# Editing a two-helix minibinder against an archaeal nucleotidyltransferase domain

The target is a polymerase beta nucleotidyltransferase domain-containing protein from Thermoprotei, or possibly one domain of it. The binder is an 80-residue miniprotein.

Target sequence: MESIDILKGKKLFHVTEDLKRRVLETLRRRLRRERRILIAIVFGGFIDSSFTRDVDVAVYLRDPRDIIEDYGYVEDLGRRLSIEIGLPVDIVVLNHALDSILNRALVHGKPIVVKDWRLYYGLRMLAIEQKKLFHRLYFSKNK

Starting design: DDDDDDDAKAEMKQAIVDKFEELLEKVMDLLDERMRKELKNASPEDREKIREEYFRKAKRLRRYLFKQLLFSLDEVDRLQ

The two are predicted to dock like this:
């Protein structure tokens, strides 16, 4: 199904500056309105590369629930955003994510919604410290 | 030299995979528990629909978690 494949991100998209600007503006506008979203960050290939298969968004939720309920929330939201944007949008919930996702998003991503700057900088500092600890624990020869 | 860095990255990746497998098992068990609760009060004609919805949800949730694993492994390769 070609239409389903387009929505599911098998297709490779060229990330022009115009596409990036339009997608980021749409995401900023839509995600700012979400009461449950305190922080939203775009990361991954859409930010880091000239070509990508999807748009990766990390969110930090107000009053997180369990991982299944919160996954359900962001899966539905991502599906609706994918339709509006015309590219697959994958949303990961930082409240439940693996520590390495925190590092990738908070250290290298582009924040597009920040409703609590103290929380954002605090999370970012923790991610940086975790990255330094991982490096020290496993790299003996380049110390 | 470079072999030591590769060994360190392999150890980090294995730790990440182990943590991911623990997370995946816990999440799948929780999802199964929720499905069983829903089946408990379902009519016989609705049970197969519920099981099918569960399998589709499980596939999407596995993909969601697996993508996090891939990002995590890629982050290790970005370390210097």
């Amino acid at each position: 199904m070609e239409s389903i494949d387009i929505l599911k991100g098998k297709k490779l998209f060229h990330v022009t500056e115009d596409l990036k600007r339009r997608v980021l503006e749409t995401l900023r506008r839509r995600l700012r309105r979400e009461r449950r979203i305190l922080i939203a960050i775009v990361f991954g290939g859409f930010i880091d590369s000239s070509f990508t298969r999807d748009v990766d968004v990390a969110v930090y939720l107000r009053d997180p629930r369990d991982i299944i309920e919160d996954y359900g929330y962001v899966e539905d939201l991502g599906r609706r955003l994918s339709i509006e944007i015309g590219l697959p949008v994958d949303i990961v919930v930082l409240n439940h994510a693996l520590d390495s996702i925190l590092n990738r998003a908070l250290v290298h991503g582009k924040p597009i919604v920040v409703k609590d700057w103290r929380l954002y900088y605090g999370l970012r500092m923790l991610a940086i410290e975790q990255k330094k600890l991982f490096h020290r624990l496993y790299f003996s020869k380049n110390k | 030299d470079d072999d030591d860095d590769d060994d360190a990255k392999a150890e980090m990746k294995q730790a990440i995979v182990d943590k991911f497998e623990e997370l995946l098992e816990k999440v799948m068990d929780l999802l199964d528990e929720r499905m069983r609760k829903e089946l408990k009060n379902a009519s016989p004609e609705d049970r197969e629909k519920i099981r099918e919805e569960y399998f589709r949800k499980a596939k999407r949730l596995r993909r969601y978690l697996f993508k996090q694993l891939l990002f995590s492994l890629d982050e290790v390769d970005r370390l210097q």

The starting design lays two helices against the target. Helix 1 runs from the target's aromatic patch of F134, Y138 and F139, past L98, to I67 and I68, which have acidic neighbours on either side. Helix 2 crosses the target's Y71 and the strand carrying V92 and V93, passes the aspartates D54, D56 and D90, and continues toward I101 and R104.

Every structure and outcome here comes from computer prediction, with nothing measured at the bench. Each candidate is built from the best design so far, called the baseline, and compared with it.

## 1. L61→I

What happens when this leucine in binder helix 2 becomes its isomer?

Prediction: There is essentially no change, and the starting design remains the baseline. L61 rests on the target's Y71. Isoleucine keeps that contact and also reaches the target's I68, while the binder's R60 loses its salt bridge to the target's E75. Either hydrophobic shape seems to serve.

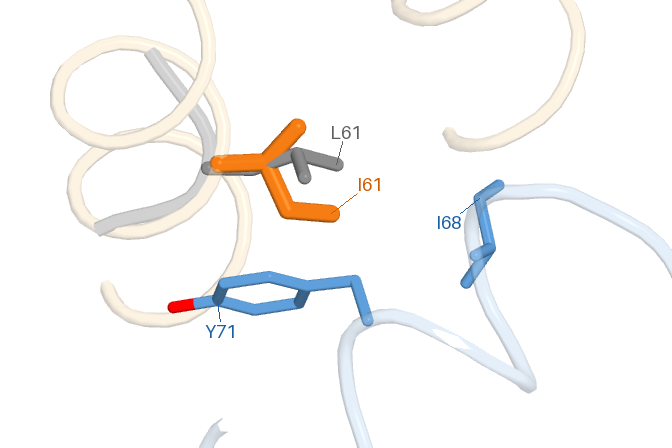
L61→I beside the target's I68 and Y71, with the old side chain in gray, the new one in orange and target residues in blue. Only one of the repeated predictions is pictured each time, with dashes for its possible hydrogen bonds; the text goes by what most predictions agree on, which may be fewer bonds.

## 2. R34→I

How does the binder fare with isoleucine replacing this helix 1 arginine?

Prediction: The effect is negative, so the edit is dropped. R34 forms salt bridges with the target's D66 and E69 and leans on I68 between them. Isoleucine only grazes I68, and the binder's Q68 also loses its hydrogen bond to the backbone of target L98. Arginine probably suits this spot because it offers both a greasy stem and a positive tip.

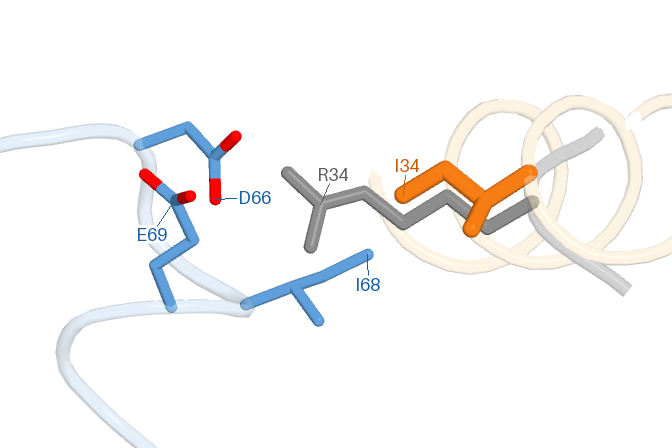
R34→I with the target's D66, I68 and E69.

## 3. A8→I

What does a larger side chain do early in binder helix 1?

Prediction: The effect is neutral, and alanine stays. Both residues lie against the target's Y138 and F139, so the added bulk finds no new partner. Nearby, the binder's I16 picks up target F134, while its D5 lets go of F139.

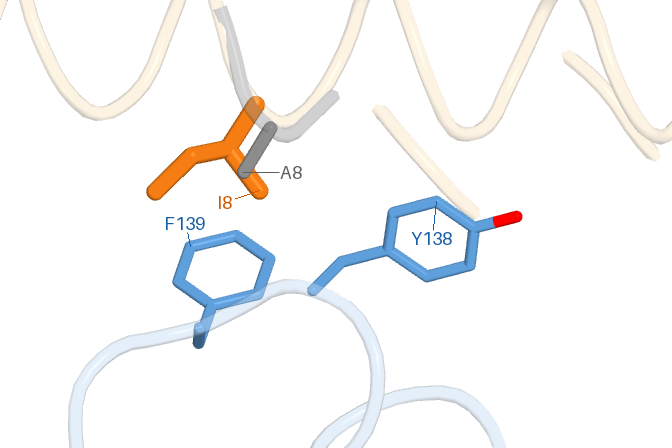
A8→I with the target's Y138 and F139.

## 4. L23→M

How does flexible methionine compare with leucine midway along binder helix 1?

Prediction: The two come out about even, and leucine is retained. Each meets the target's L98. The binder's I16 gains target F134, but its K9 and L79 leave F139, and its Q68 loses the backbone hydrogen bond to L98. These shifts add up to no clear difference.

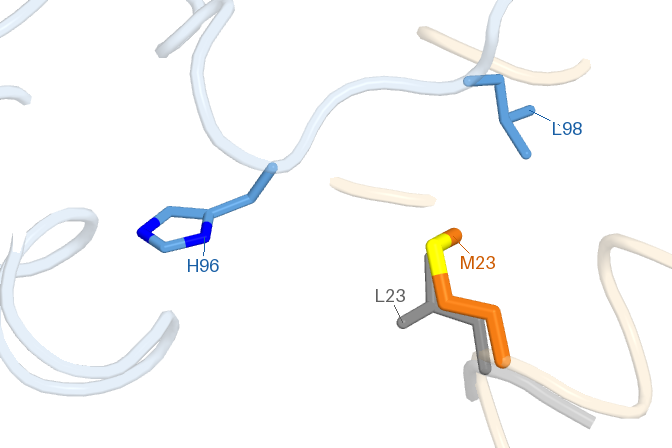
L23→M with the target's H96 and L98.

## 5. D5→I

What follows from making this aspartate near the binder's N-terminus hydrophobic?

Prediction: Little changes, and the baseline stands. D5 touches the target's F139 and hydrogen-bonds to N142, whereas isoleucine keeps only F139. Among other shifts, the binder's K19 forms a salt bridge with target D99. The bond to N142 appears dispensable.

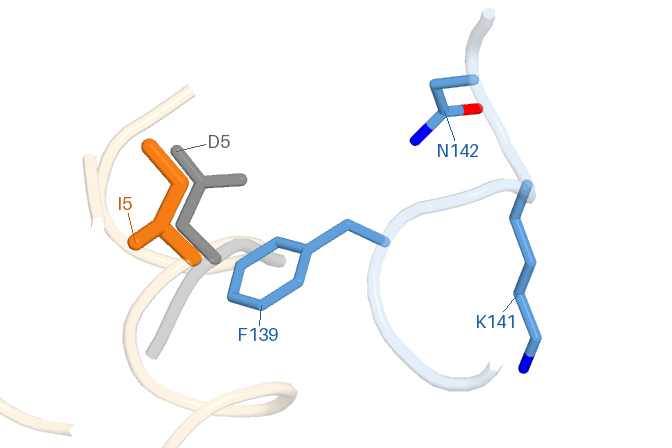
D5→I with the target's F139, K141 and N142.

## 6. Y64→D

What happens with aspartate in place of this tyrosine in binder helix 2?

Prediction: The effect is strongly negative, and the edit is discarded. Y64 sits against the target's Y71 and V92 and hydrogen-bonds to the backbone of V93. With aspartate, the binder cannot be placed reliably, so there are no new contacts to read. A short, charged side chain is plausibly a poor fit for this largely hydrophobic spot.

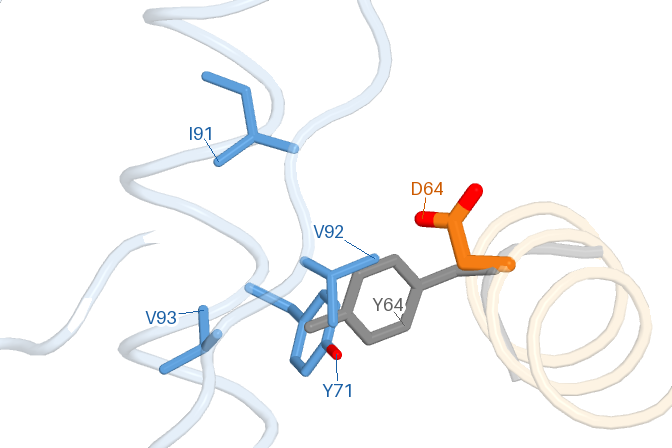
Y64→D with the target's Y71, I91, V92 and V93.

## 7. Y64→A

And what does alanine do at the same binder position?

Prediction: The effect is negative, and tyrosine stays. Alanine still touches the target's Y71 but loses both V92 and the bond to the V93 backbone. A new hydrogen bond from the binder's Q68 to target Y71 does not make up the difference. Because ring and hydroxyl go together, this candidate cannot separate their contributions.

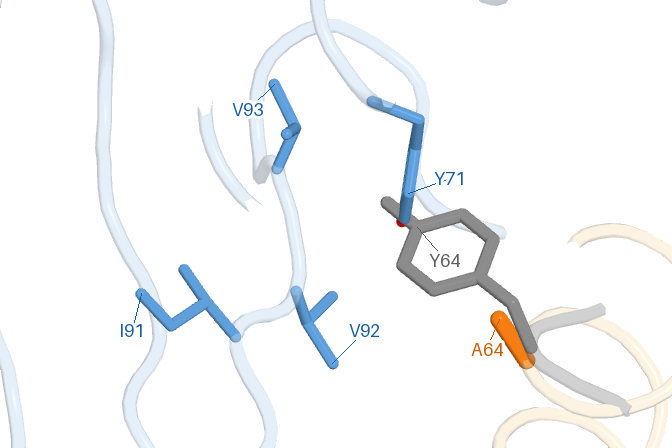
Y64→A with the target's Y71, I91, V92 and V93.

## 8. D1→N

What comes of neutralizing the binder's first side chain?

Prediction: The design is essentially unaffected, and the edit is left behind. Neither aspartate nor asparagine holds a lasting contact with the target from this terminal loop. The binder's I16 again settles on target F134, with no evident benefit.

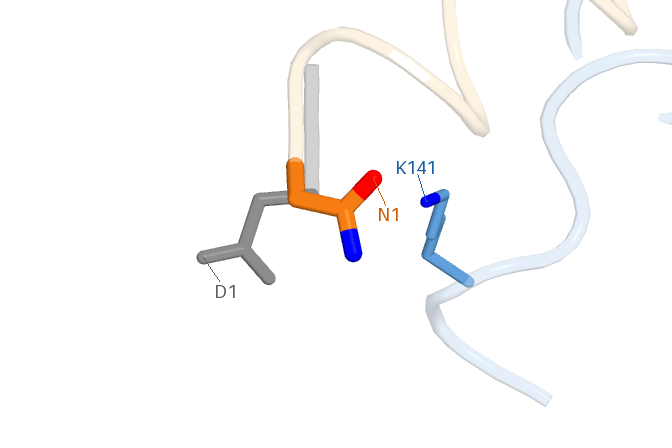
D1→N with the target's K141.

## 9. D74→W

How does tryptophan compare with aspartate late in binder helix 2?

Prediction: The effect is neutral, leaving the baseline as it is. D74 forms a salt bridge with the target's R104, and tryptophan gives that up without finding a stable partner. This ion pair therefore seems to contribute little, as is common for exposed charges screened by water.

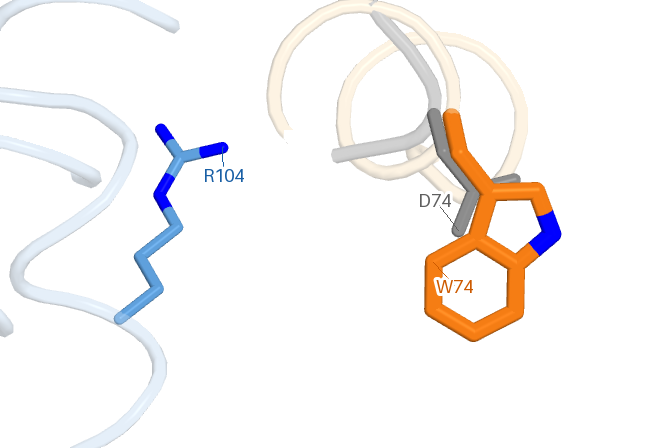
D74→W with the target's R104.

## 10. K19→E

What does reversing this charge in binder helix 1 do?

Prediction: The effect is positive, and this candidate becomes the baseline. K19 has no consistent target contact, while glutamate lies against the target's L98. It also sits near the target's D99, an acid beside an acid, so simple charge matching does not explain the gain. The new packing may help. The binder's I16 meets target F134 too, but it does so in neutral candidates as well.

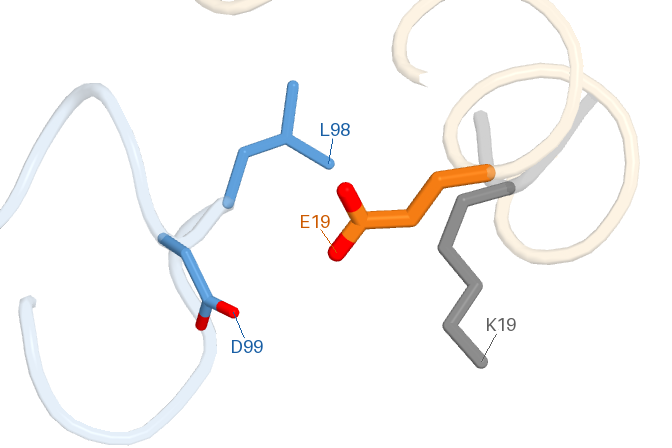
K19→E with the target's L98 and D99.

## 11. V27→T

What happens when this valine in binder helix 1 becomes a similarly shaped, polar threonine?

Prediction: Another positive effect, and T27 joins E19 in the baseline. Both side chains touch the target's I67, so the local contact offers no explanation. Further back along the helix, the binder's A15 gains target F134, its F20 gains L98 and its E19 hydrogen-bonds to the D99 backbone, while its K9 leaves F139. The helix may be seating itself a little differently.

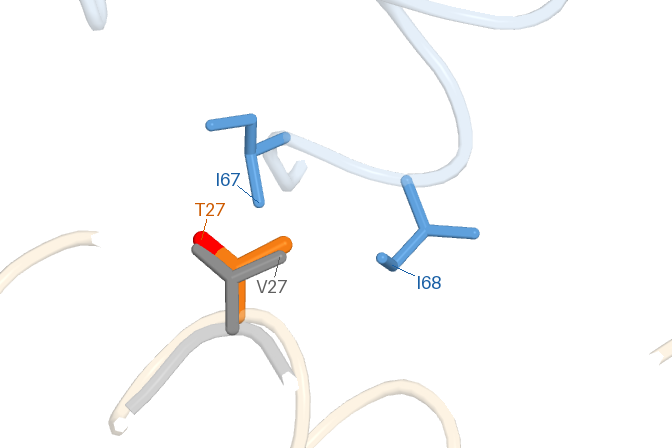
V27→T with the target's I67 and I68.

## 12. E11→D

What is the result of shortening this acidic side chain in binder helix 1?

Prediction: No real difference emerges, and glutamate is kept. Both acids lie against the target's Y138, so the extra methylene seems unnecessary. Elsewhere, the binder's F71 touches target G44, and its K67 comes near the target's likewise positive K10.

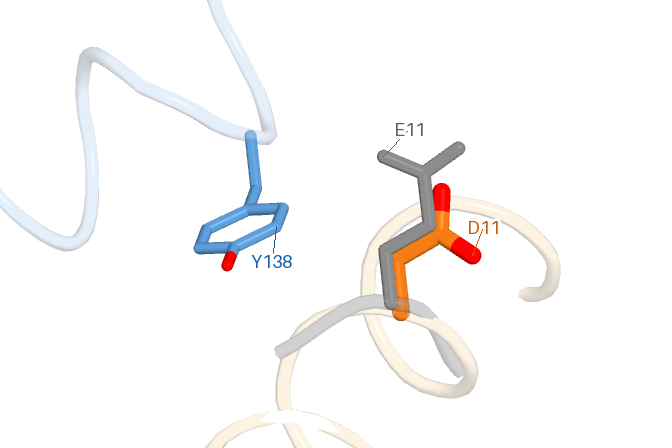
E11→D with the target's Y138.

## 13. L30→K

How does lysine perform in place of this leucine in binder helix 1?

Prediction: The effect is neutral, so the baseline keeps leucine. Both residues touch the target's D66 and I68. Lysine's hydrocarbon stem can presumably stand in for leucine, but its charge yields no salt bridge with D66.

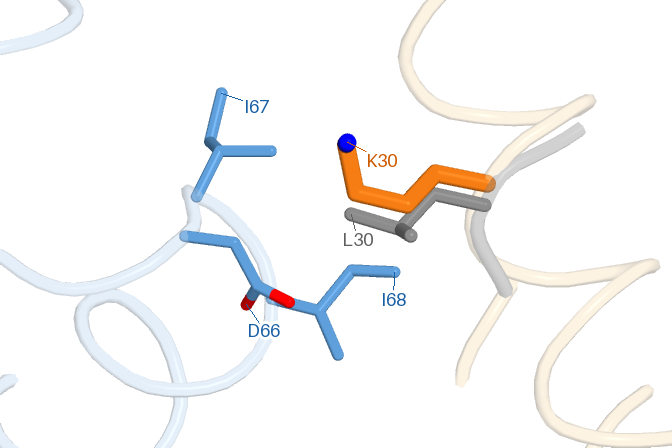
L30→K with the target's D66, I67 and I68.

## 14. A8→G

What happens when the binder's position 8 loses its side chain altogether?

Prediction: The candidate is level with the baseline and is not adopted. Glycine only brushes the target's Y138 and F139, while the binder's K9 regains F139. With isoleucine also neutral here, side-chain size seems to matter little.

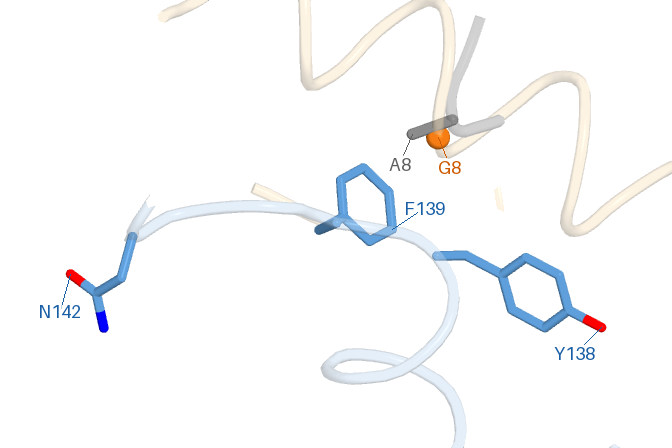
A8→G with the target's Y138, F139 and N142.

## 15. Y64→F

What does removing just the hydroxyl from the binder's Y64 do?

Prediction: The effect is strongly negative, and the edit is rejected. Phenylalanine keeps the target's Y71 but loses V92 and the hydrogen bond to the V93 backbone. Farther off, the binder's I16 leaves target F134, and its D74 and E75 lose salt bridges to target R104 and K131, respectively.

Every replacement tried here lacks tyrosine's hydroxyl and fares worse, suggesting that its backbone bond helps hold the helix in register. The contacts do not explain why phenylalanine costs more than alanine.

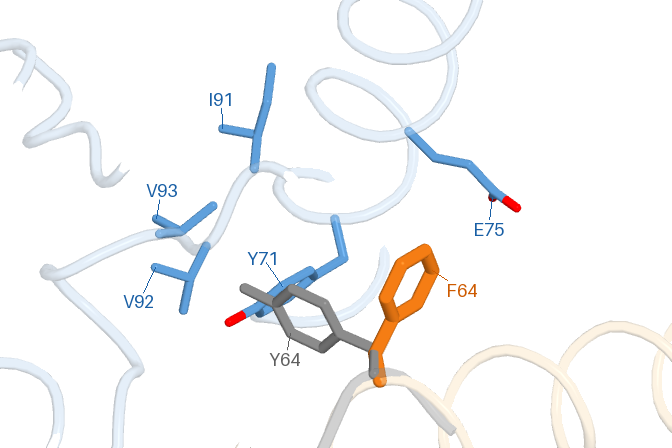
Y64→F with the target's Y71, E75, I91, V92 and V93.

## 16. D5→L and A8→G

What do these edits do together at the start of binder helix 1?

Prediction: Their joint effect is neutral, and neither is carried forward. Leucine touches the target's F139, as aspartate does. Glycine again loosens the contact with Y138 and F139, and the binder's K9 returns to F139. This end of the helix continues to look tolerant.

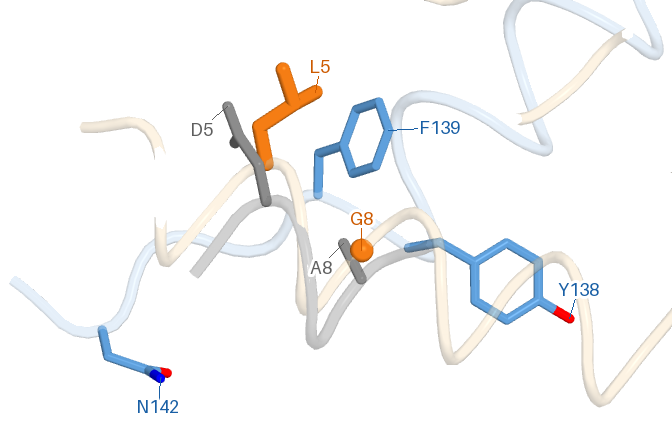
D5→L and A8→G with the target's Y138, F139 and N142.

## 17. E19→I and Q68→N

How does the binder respond to an edit in each helix?

Prediction: The pair has a large negative effect, and the baseline holds. At position 19, isoleucine trades the target's L98 and the D99 backbone bond for contact with I101. At position 68, the shorter asparagine keeps target V92 and gains D99, but loses A97, I101 and L98, including the hydrogen bond to L98's backbone.

The binder's T27 also leaves target I67, and its I16 reaches I101 and L102, hinting that helix 1 has shifted. Both edits disturb the same target loop, and neither can be blamed individually.

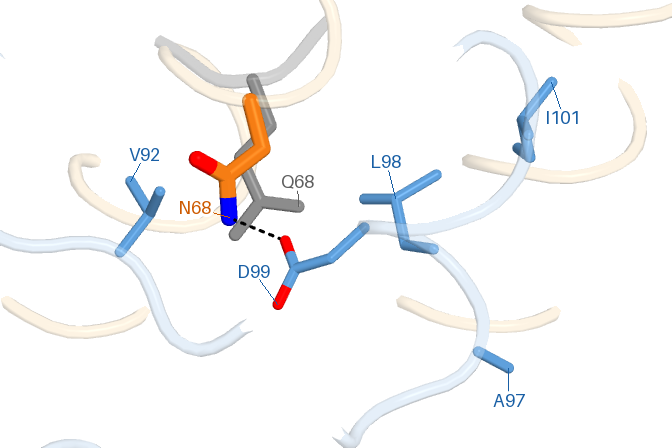
Q68→N with the target's V92, A97, L98, D99 and I101.

## 18. K59→E and F71→Q

What comes of a charge reversal and an aromatic-to-polar swap in binder helix 2?

Prediction: Together they have a positive effect, and both enter the baseline. Position 59 has no persistent target contact before or after. F71 lies against the target's F43, D56, I101 and R104, and glutamine exchanges that packing for a hydrogen bond to D56. The binder's R60 also loses its salt bridge to target E75.

An amide may suit D56 better than a nonpolar ring does. However, K59→E could act through overall charge or helix stability, so the credit belongs to the pair.

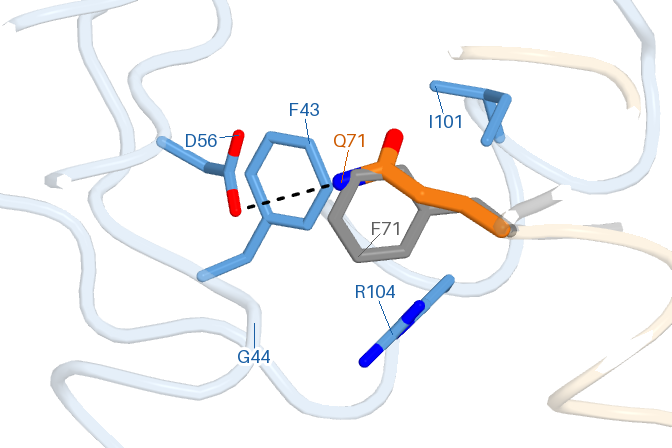
F71→Q with the target's F43, G44, D56, I101 and R104.

## The resulting design

The best design carries K19→E, V27→T, K59→E and F71→Q. It is predicted to be far better than the start, and its interface is modelled with confidence.

Final sequence: DDDDDDDAKAEMKQAIVDEFEELLEKTMDLLDERMRKELKNASPEDREKIREEYFRKAERLRRYLFKQLLQSLDEVDRLQ

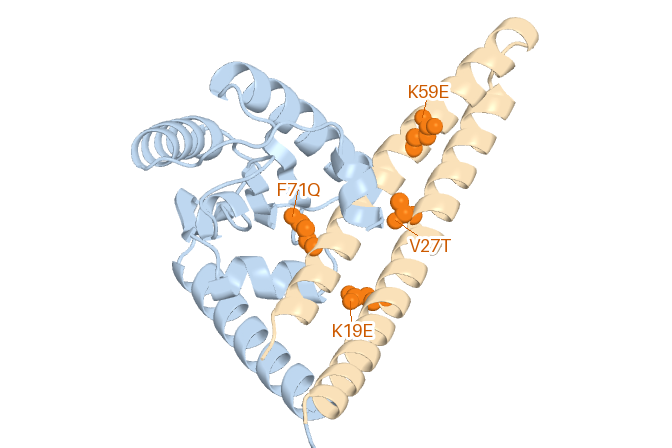
The whole final complex, with the target in pale blue, the binder in pale orange and the side chains that differ from the start as orange spheres.

## What this target wants from a binder

Most clearly, the predictions favor tyrosine at binder position 64, packed against the target's Y71 and V92 and hydrogen-bonded to the V93 backbone. They also favor a long, positive side chain at position 34, where arginine spans the target's D66 and E69.

Around the target's L98 and D99, the favored arrangement has the binder's E19 and Q68 bonding to the backbone, with its F20 and L23 supplying hydrophobic contact. Threonine is preferred to valine at binder position 27, and Q71 is favored in combination with E59. The binder's M12 on the aromatic patch and its K67 among the target's aspartates persist in the final model, though neither is tested by an edit.

Binder positions 1, 5, 8, 11, 23, 30, 61 and 74 accept the substitutions tried, and added hydrophobicity at 5, 8 or 74 brings no predicted gain. The changes to avoid, by these predictions, are replacing Y64, even with phenylalanine, trading R34 for a short hydrophobic residue, and combining E19→I with Q68→N.